Side-chain substitutions in a minibinder against an organic hydroperoxide resistance regulator

A helical surface that mixes aromatic and aliphatic side chains with polar and charged ones poses a twofold chemical problem: a binder has to cover the nonpolar groups closely while leaving the polar ones either solvated or paired. The surface examined here belongs to the organic hydroperoxide resistance transcriptional regulator from Myxococcota. All structures and binding outcomes described below were predicted computationally, and none was measured.

The target sequence, which may represent one domain of the protein, was: MPTSDAPLEPKLGKTLQFMQLLWELTHALQSLSKRMEGAIGITGPQRLALRIIGRRPGIAAGELSSAMRIHPSTLTGILRRLEERRAVRREPDPDDARRMHLYLASAGKDLDRERSGTVEAAVARAMRQVDARDIEGARRVLRAVIDELAREAGDES

The starting design, a helical minibinder of 93 residues, was: SDDAEKRDIAEQLTGPAKFMLYMIELFKGLLIKYNEDKSTINEAKRLLAKAQSLMSQIEAELNSGNPNFKLIFDLLDDFFDVDKEFYNLVKSI

Structure prediction before any mutation:
Amino acid sequence: MPTSDAPLEPKLGKTLQFMQLLWELTHALQSLSKRMEGAIGITGPQRLALRIIGRRPGIAAGELSSAMRIHPSTLTGILRRLEERRAVRREPDPDDARRMHLYLASAGKDLDRERSGTVEAAVARAMRQVDARDIEGARRVLRAVIDELAREAGDES
Amino acid sequence: SDDAEKRDIAEQLTGPAKFMLYMIELFKGLLIKYNEDKSTINEAKRLLAKAQSLMSQIEAELNSGNPNFKLIFDLLDDFFDVDKEFYNLVKSI
Repeated sequence: MPTSDAPLEPKLGKTLQFMQLLWELTHALQSLSKRMEGAIGITGPQRLALRIIGRRPGIAAGELSSAMRIHPSTLTGILRRLEERRAVRREPDPDDARRMHLYLASAGKDLDRERSGTVEAAVARAMRQVDARDIEGARRVLRAVIDELAREAGDES
Repeated sequence: SDDAEKRDIAEQLTGPAKFMLYMIELFKGLLIKYNEDKSTINEAKRLLAKAQSLMSQIEAELNSGNPNFKLIFDLLDDFFDVDKEFYNLVKSI
């Protein structure tokens, strides 16, 4: 009975059980992100750009590249491909024609609205299934782990 | 340029891959510690060796003077397949 044998997980203790959970989460995120790119037909960076523009209509390209933490020349290629798909449009600032403001176009509104099969939709569904107290508890644990990992990285610099 | 975008994507994927490699190495050791059957341990060793080789090739290419990003992404895909296979091995026991 391979599935009914004493599994490895209970033997691990709390630290290793938590690390195994992080490993499973990492695997799940990678797997869904790969399927999402195949199904939606846009890359991860392209989808991130659409989401930011949708939340901040009129954002300038310089602000967008900063928000995405990418070089402006990288964003230029992303925006060109999104414009070719009619996902994004540019409008000049009425008071300064050198400033271009970015908005979702019709295809981009459809892509931003699509939630089925996305990472954020899956996470949102999970958040609705648990109490706010448990969400806050998980946040505290993750924050503690992040802080200790950062401290170890800084101690070695 | 197009290479800057490719480098950013490759580096974003390599971080999670390195964490996965760390977990593979750790759990291979745990399988030995808990005396899992010899066939399972041999498969874990084979998968770890493959994952280590893939990561070594990825890092060597990323650090070269003229990285071949198509090769890097192909190696990363292979690495994620190995990780999935190893994780399923651990989950099945």

Each design was made from, and compared with, the best sequence up to that point, termed the parent sequence. All mutations were in the binder.

D83M/Y87N was predicted to impair binding. In the third helix of the parent sequence, Asp83 hydrogen-bonded to target Trp23, while Tyr87 lay against target Trp23 and Glu24 and hydrogen-bonded to the latter. The mutant could not be placed reliably. Methionine is a poor hydrogen-bond acceptor and asparagine offers little nonpolar surface, so either mutation may have loosened the hold on the tryptophan.

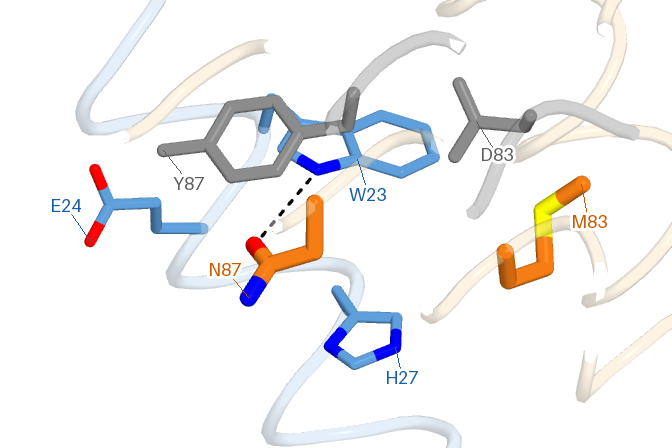
D83M/Y87N is shown with target Trp23, Glu24 and His27, with old side chains in gray, new ones in orange and target residues in blue. Each close-up shows one of several predicted models, with close polar atoms joined by dashes; the text follows the consensus of the predictions, so the two can differ.

With F19I/M23R, the modelled interaction became far weaker. Both positions lie in the binder's first helix, where Phe19 had rested on target Leu22 and Trp23, and Met23 on target Met19 and Trp23. No dependable complex emerged for the mutant. A charge in this nonpolar patch was probably costly, although the loss of the aromatic ring may also have contributed.

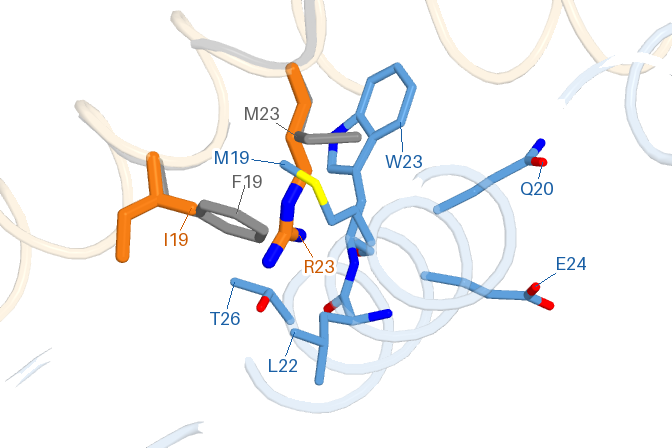
F19I/M23R is superimposed on the parent pose beside target Met19, Leu22 and Trp23.

F27T/D83N left predicted binding essentially unchanged and was not retained. Binder Phe27 had spanned target Leu8, Leu12, Gln20 and Trp23, whereas the smaller threonine only grazed Trp23. Binder Asn83, however, hydrogen-bonded to target His27 as well as Trp23, and binder Met23 gained contact with target Gln20. These gains may have offset the lost packing, or the ring may have mattered less than its contacts suggested.

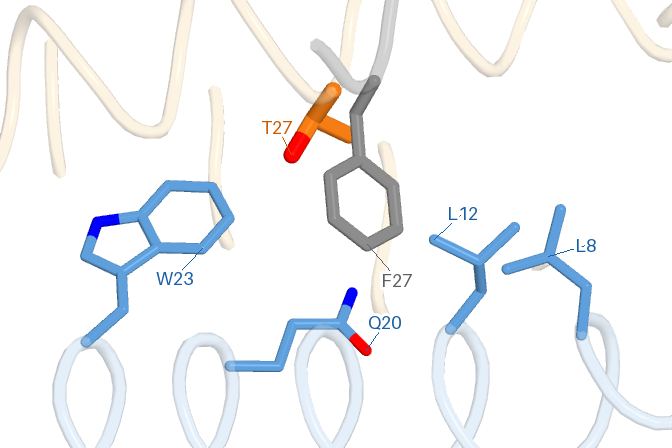
F27T is shown with target Leu8, Leu12, Gln20 and Trp23.

The single mutation M23F was computed to be unfavorable. Binder Met23 had fitted against target Met19 and Trp23, but with phenylalanine the binder's placement became uncertain. Because both side chains are nonpolar, hydrophobicity alone seemed insufficient here. A slender, flexible thioether can probably adapt to a space that a rigid ring cannot.

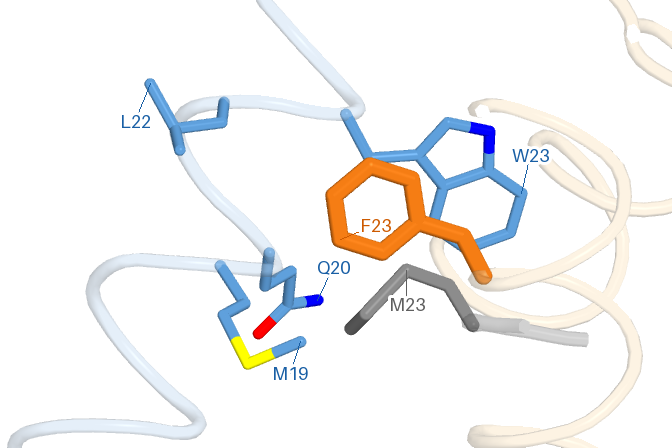
M23F is shown with target Met19, Gln20, Leu22 and Trp23.

The F19M/L31Y design was less likely to bind, by the model. It removed the binder ring that had covered target Leu22 and Trp23, and enlarged a first-helix leucine that had only brushed target Leu8. The resulting geometry was too uncertain to interpret, so lost aromatic packing and added bulk both remained possible causes.

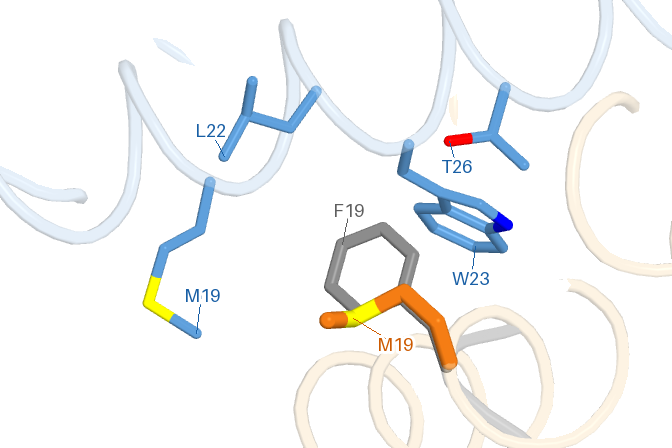
F19M is superimposed on the parent pose beside target Met19, Leu22, Trp23 and Thr26.

L13R/N35G was predicted to improve binding, and this design became the parent sequence. Binder Leu13, in the first helix, had made marginal contact with target Gln30, and the arginine found no consistent partner. Neither asparagine nor glycine at binder loop position 35 engaged the target steadily. The contacts therefore did not explain the gain, and neither mutation could be credited alone.

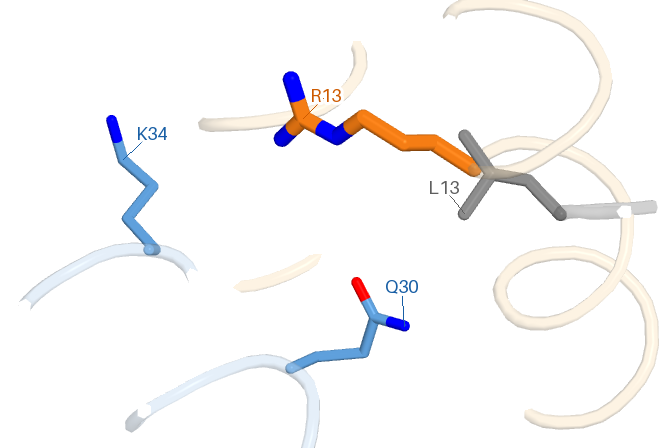
L13R is shown with target Gln30 and Lys34.

D8R weakened the modelled interaction. Binder Asp8, in the first helix, had hydrogen-bonded to target Thr74, whereas arginine made no lasting contact. The binder also shifted: its Glu5 and Ile9 met target Ile40, its Arg13 met target Gln30, and its Tyr22 left target Met19. A long cationic side chain apparently suited the original arrangement poorly.

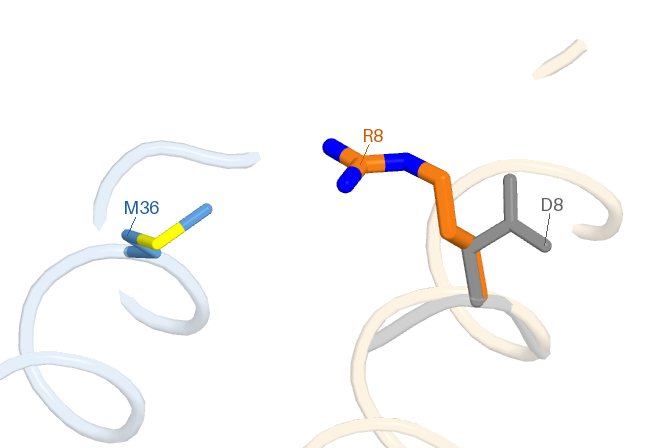
D8R is shown near target Met36, with the parent binder superimposed on the new pose.

The E5R design was expected to be a weaker binder. Glu5, near the start of the binder's first helix, had hydrogen-bonded to target Gln46. Arginine formed no stable replacement contact, and the binder moved on the target. With target Arg81 nearby, the charge reversal may also have turned an attraction into a repulsion.

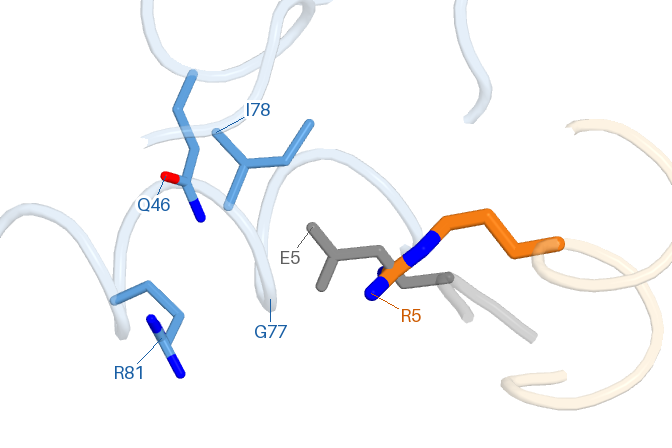
E5R is shown with target Gln46, Gly77, Ile78 and Arg81.

D2E/F19Y was computed to be unfavorable. Binder Asp2 had formed a salt bridge with target Arg81, which the longer glutamate did not maintain despite its identical charge. Binder Tyr19 still lay on target Trp23 and Thr26 and hydrogen-bonded to the backbone of target Met19, but no longer covered Leu22. Binder Ile24 also gained packing against target Trp23. The lost salt bridge, or the cost of desolvating a hydroxyl group, may have outweighed these additions.

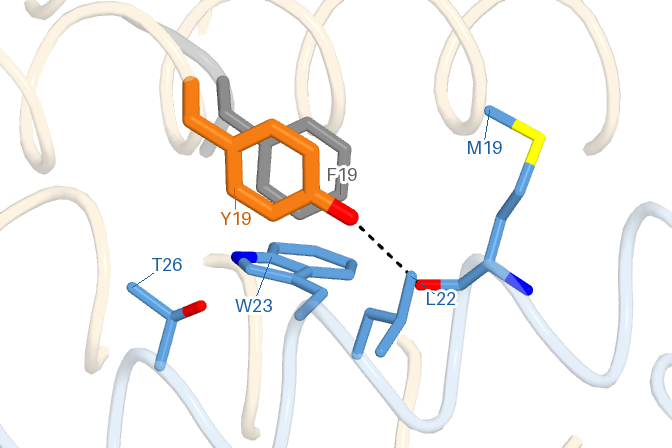
F19Y is shown with target Met19, Leu22, Trp23 and Thr26.

M23L/D83Y was predicted to impair binding severely. In the parent sequence, binder Met23 contacted target Met19 and Trp23, and binder Asp83 hydrogen-bonded to target Trp23 and His27. The mutant had no well-defined binding mode. A branched leucine and a bulky tyrosine may each have fitted poorly around the tryptophan, but their effects could not be separated.

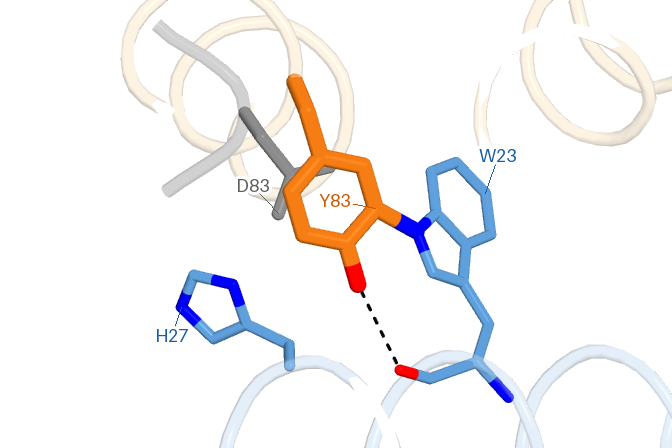
D83Y is shown with target Trp23 and His27.

With S1Y/I24L, the modelled interaction stayed about as strong, and the parent sequence was kept. The binder's terminal serine had no regular partner, whereas tyrosine lay against target Thr43 and Arg81 and hydrogen-bonded to Gln46. Binder Leu24 packed against target Trp23, which isoleucine had only skimmed. Elsewhere, binder Arg13 paired with target Glu37, and binder Tyr22 lost target Met19. Additional contacts thus did not guarantee stronger predicted binding.

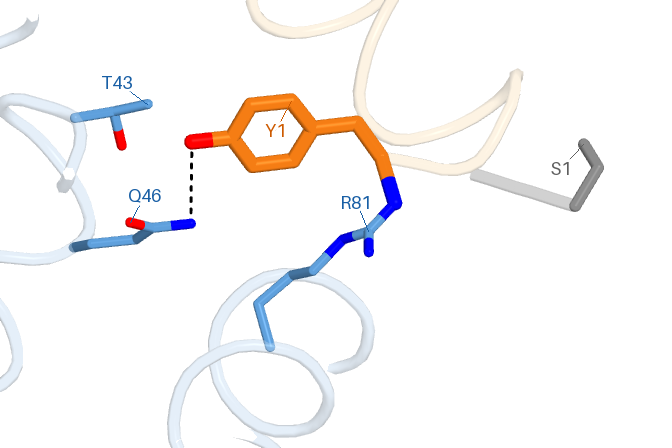
S1Y is shown with target Thr43, Gln46 and Arg81, with the parent binder superimposed on the new pose.

Y87I was computed to be favorable and was carried forward. The isoleucine gave up the tyrosine's hydrogen bond to target Glu24, but kept the packing against Trp23 and Glu24 and extended it to His27. Binder Arg13 gained a salt bridge to target Glu37, and binder Pro16 and Ile24 settled against target Gln30 and Trp23, respectively, while binder Tyr22 lost target Met19. The hydroxyl was evidently dispensable, and a compact nonpolar side chain may have let the helices seat more closely.

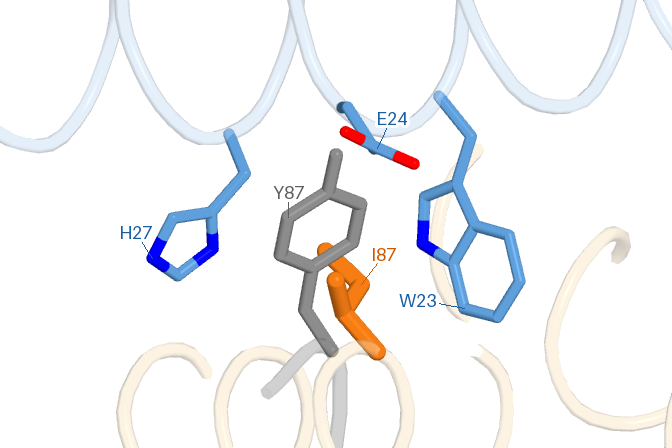
Y87I is shown with target Trp23, Glu24 and His27.

K91A made no appreciable difference to predicted binding and was not adopted. Lys91, late in the binder's third helix, had lain against target Glu24 and formed a salt bridge with it, and alanine preserved neither contact. The ion pair probably contributed little net energy, as is common where water competes for both charges.

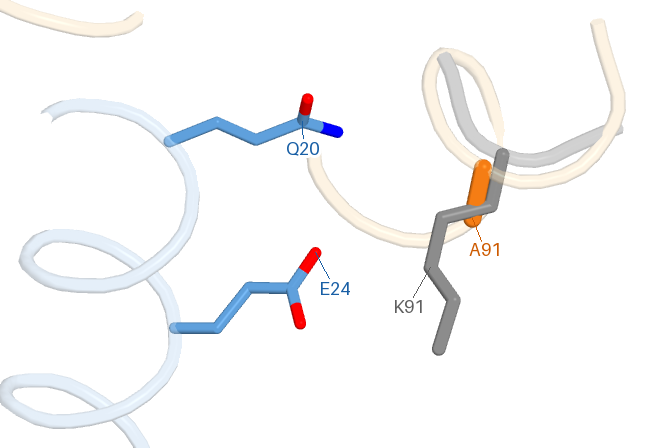
K91A is shown with target Gln20 and Glu24.

By the model, the R13L/Y34Q design was much less likely to bind. Restoring leucine at binder position 13 exchanged the salt bridge to target Glu37 for a glancing contact with Gln30. Binder Tyr34, at the end of the first helix, had packed against target Leu8 and Lys11 and hydrogen-bonded to the Lys11 backbone, whereas glutamine scarcely reached target Lys11 and Leu12. Loosening widely separated attachment points together may explain the size of the loss.

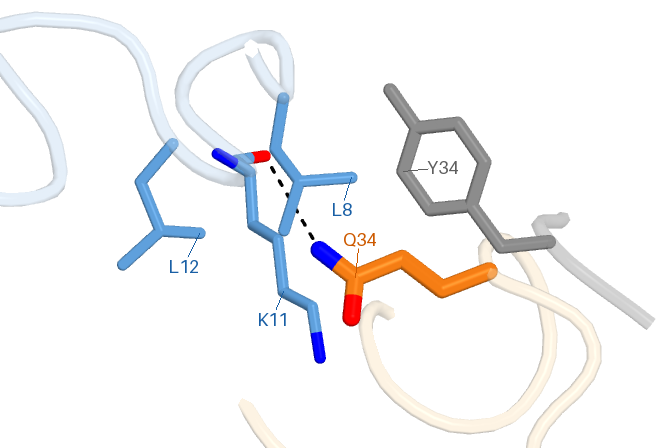
Y34Q is shown with target Leu8, Lys11 and Leu12.

D8M/I93A strengthened the modelled interaction, and both mutations entered the parent sequence. Binder Asp8 had by this stage only lightly contacted target Pro45 and Ile70, while methionine packed against both and against Thr74. At the binder's C-terminus, Ala93 kept the isoleucine's contact with target Leu8 and added a hydrogen bond between the two backbones. Methionine plausibly suited its largely nonpolar patch better than a carboxylate, and alanine may have allowed a closer main-chain approach, but neither was examined alone.

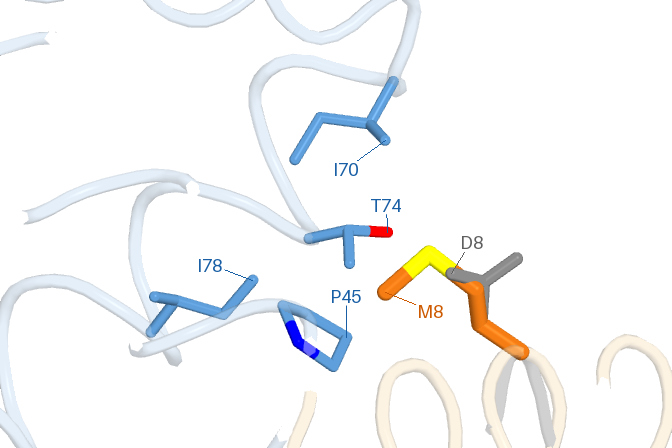
D8M is shown with target Pro45, Ile70, Thr74 and Ile78.

M20D/Y34Q was expected to give a weaker binder. Met20, in the binder's first helix, had stretched across target Thr26, His27 and Gln30, whereas the shorter aspartate met Trp23 and Thr26. Binder Gln34 had no persistent contact, and binder Asp83 lost its packing against target Trp23. Both designs containing Y34Q thus fared poorly, which suggested a role for the tyrosine, although partial burial of the new carboxylate could also account for this result.

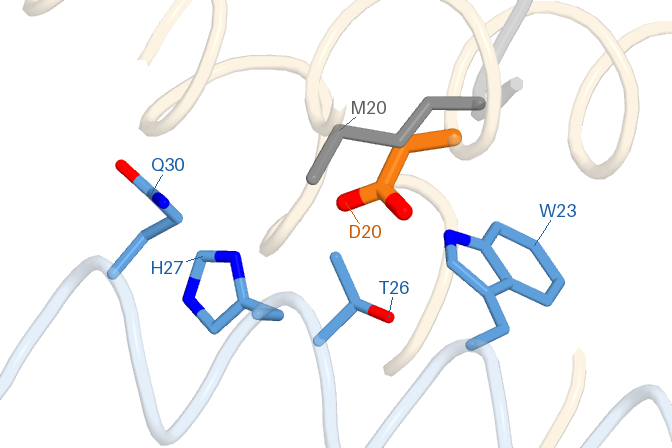
M20D is shown with target Trp23, Thr26, His27 and Gln30.

E5Y/I24Q was computed to be strongly unfavorable. In the parent sequence, binder Glu5 hydrogen-bonded to target Thr43 and Gln46, lay against Ile78 and formed a salt bridge with Arg81, while binder Ile24 covered part of target Trp23. The mutant complex could not be modelled with confidence. Loss of the carboxylate's network would agree with the E5R result, but a polar amide beside the tryptophan may have added to the penalty.

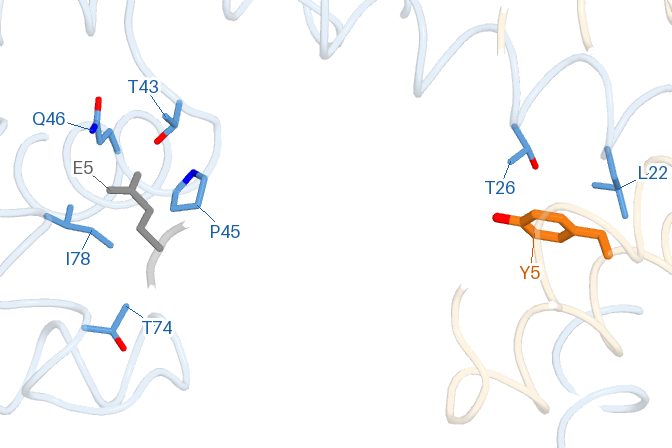
E5Y is superimposed on the parent pose beside target Thr43, Pro45, Gln46 and Ile78.

K84H/K91N was roughly neutral for predicted binding, so the parent sequence stood. Histidine at binder position 84 rested on target His27 as lysine had, and binder Asn91 replaced the salt bridge with hydrogen bonds to target Gln20 and Glu24. Binder Phe27 gained contact with target Leu8, while binder Ile24 lost target Trp23. Together with K91A, this suggested that these third-helix positions did not need a positive charge.

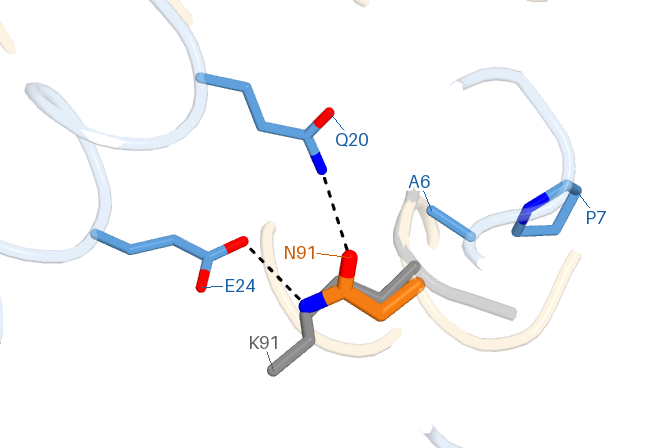
K91N is shown with target Ala6, Pro7, Gln20 and Glu24.

The best design overall carried D8M/L13R/N35G/Y87I/I93A. It was expected to be a far stronger binder than the starting design, and its interface was predicted with confidence.

Its sequence was: SDDAEKRMIAEQRTGPAKFMLYMIELFKGLLIKYGEDKSTINEAKRLLAKAQSLMSQIEAELNSGNPNFKLIFDLLDDFFDVDKEFINLVKSA

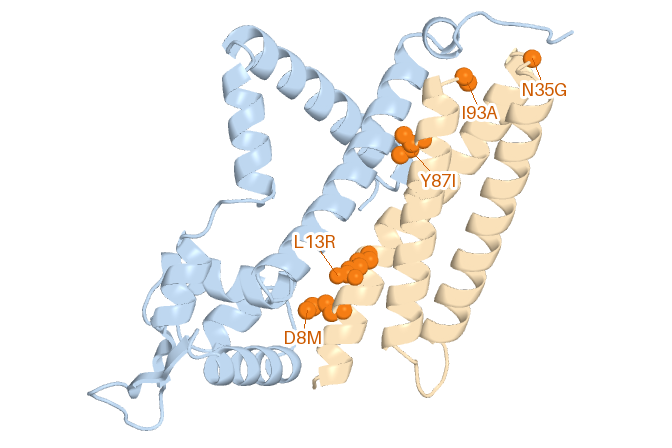
The whole final complex is shown with the target in pale blue, the binder in pale orange and side chains that differ from the start as orange spheres.

Taken together, the predictions favored a close-fitting, mostly nonpolar enclosure of target Trp23 and its neighbors, formed by binder Phe19, Met20, Met23, Ile24, Phe86 and Ile87. Single mutations supported flexible methionine over phenylalanine at position 23 and compact isoleucine over tyrosine at position 87, while the other preferences rested on paired mutations or on contacts alone. A small hydrogen-bonding residue at binder position 83, aspartate or possibly asparagine, suited target Trp23 and His27.

Beyond this core, the predictions favored a carboxylate at binder position 5, and perhaps aspartate at position 2, facing the region around target Arg81. With less certainty about each individual contribution, they also favored binder Met8 against target Pro45 and Ile70, binder Arg13 opposite target Glu37, and binder Tyr34 and Ala93 beside target Leu8. Binder positions 84 and 91 tolerated the mutations tried, as did position 27 when paired with D83N. The changes to avoid, by the model, were arginine at positions 5 or 8 and a rigid ring at position 23, and probably also new charges in the nonpolar core, large side chains at position 83, and replacement of Phe19 or Tyr34.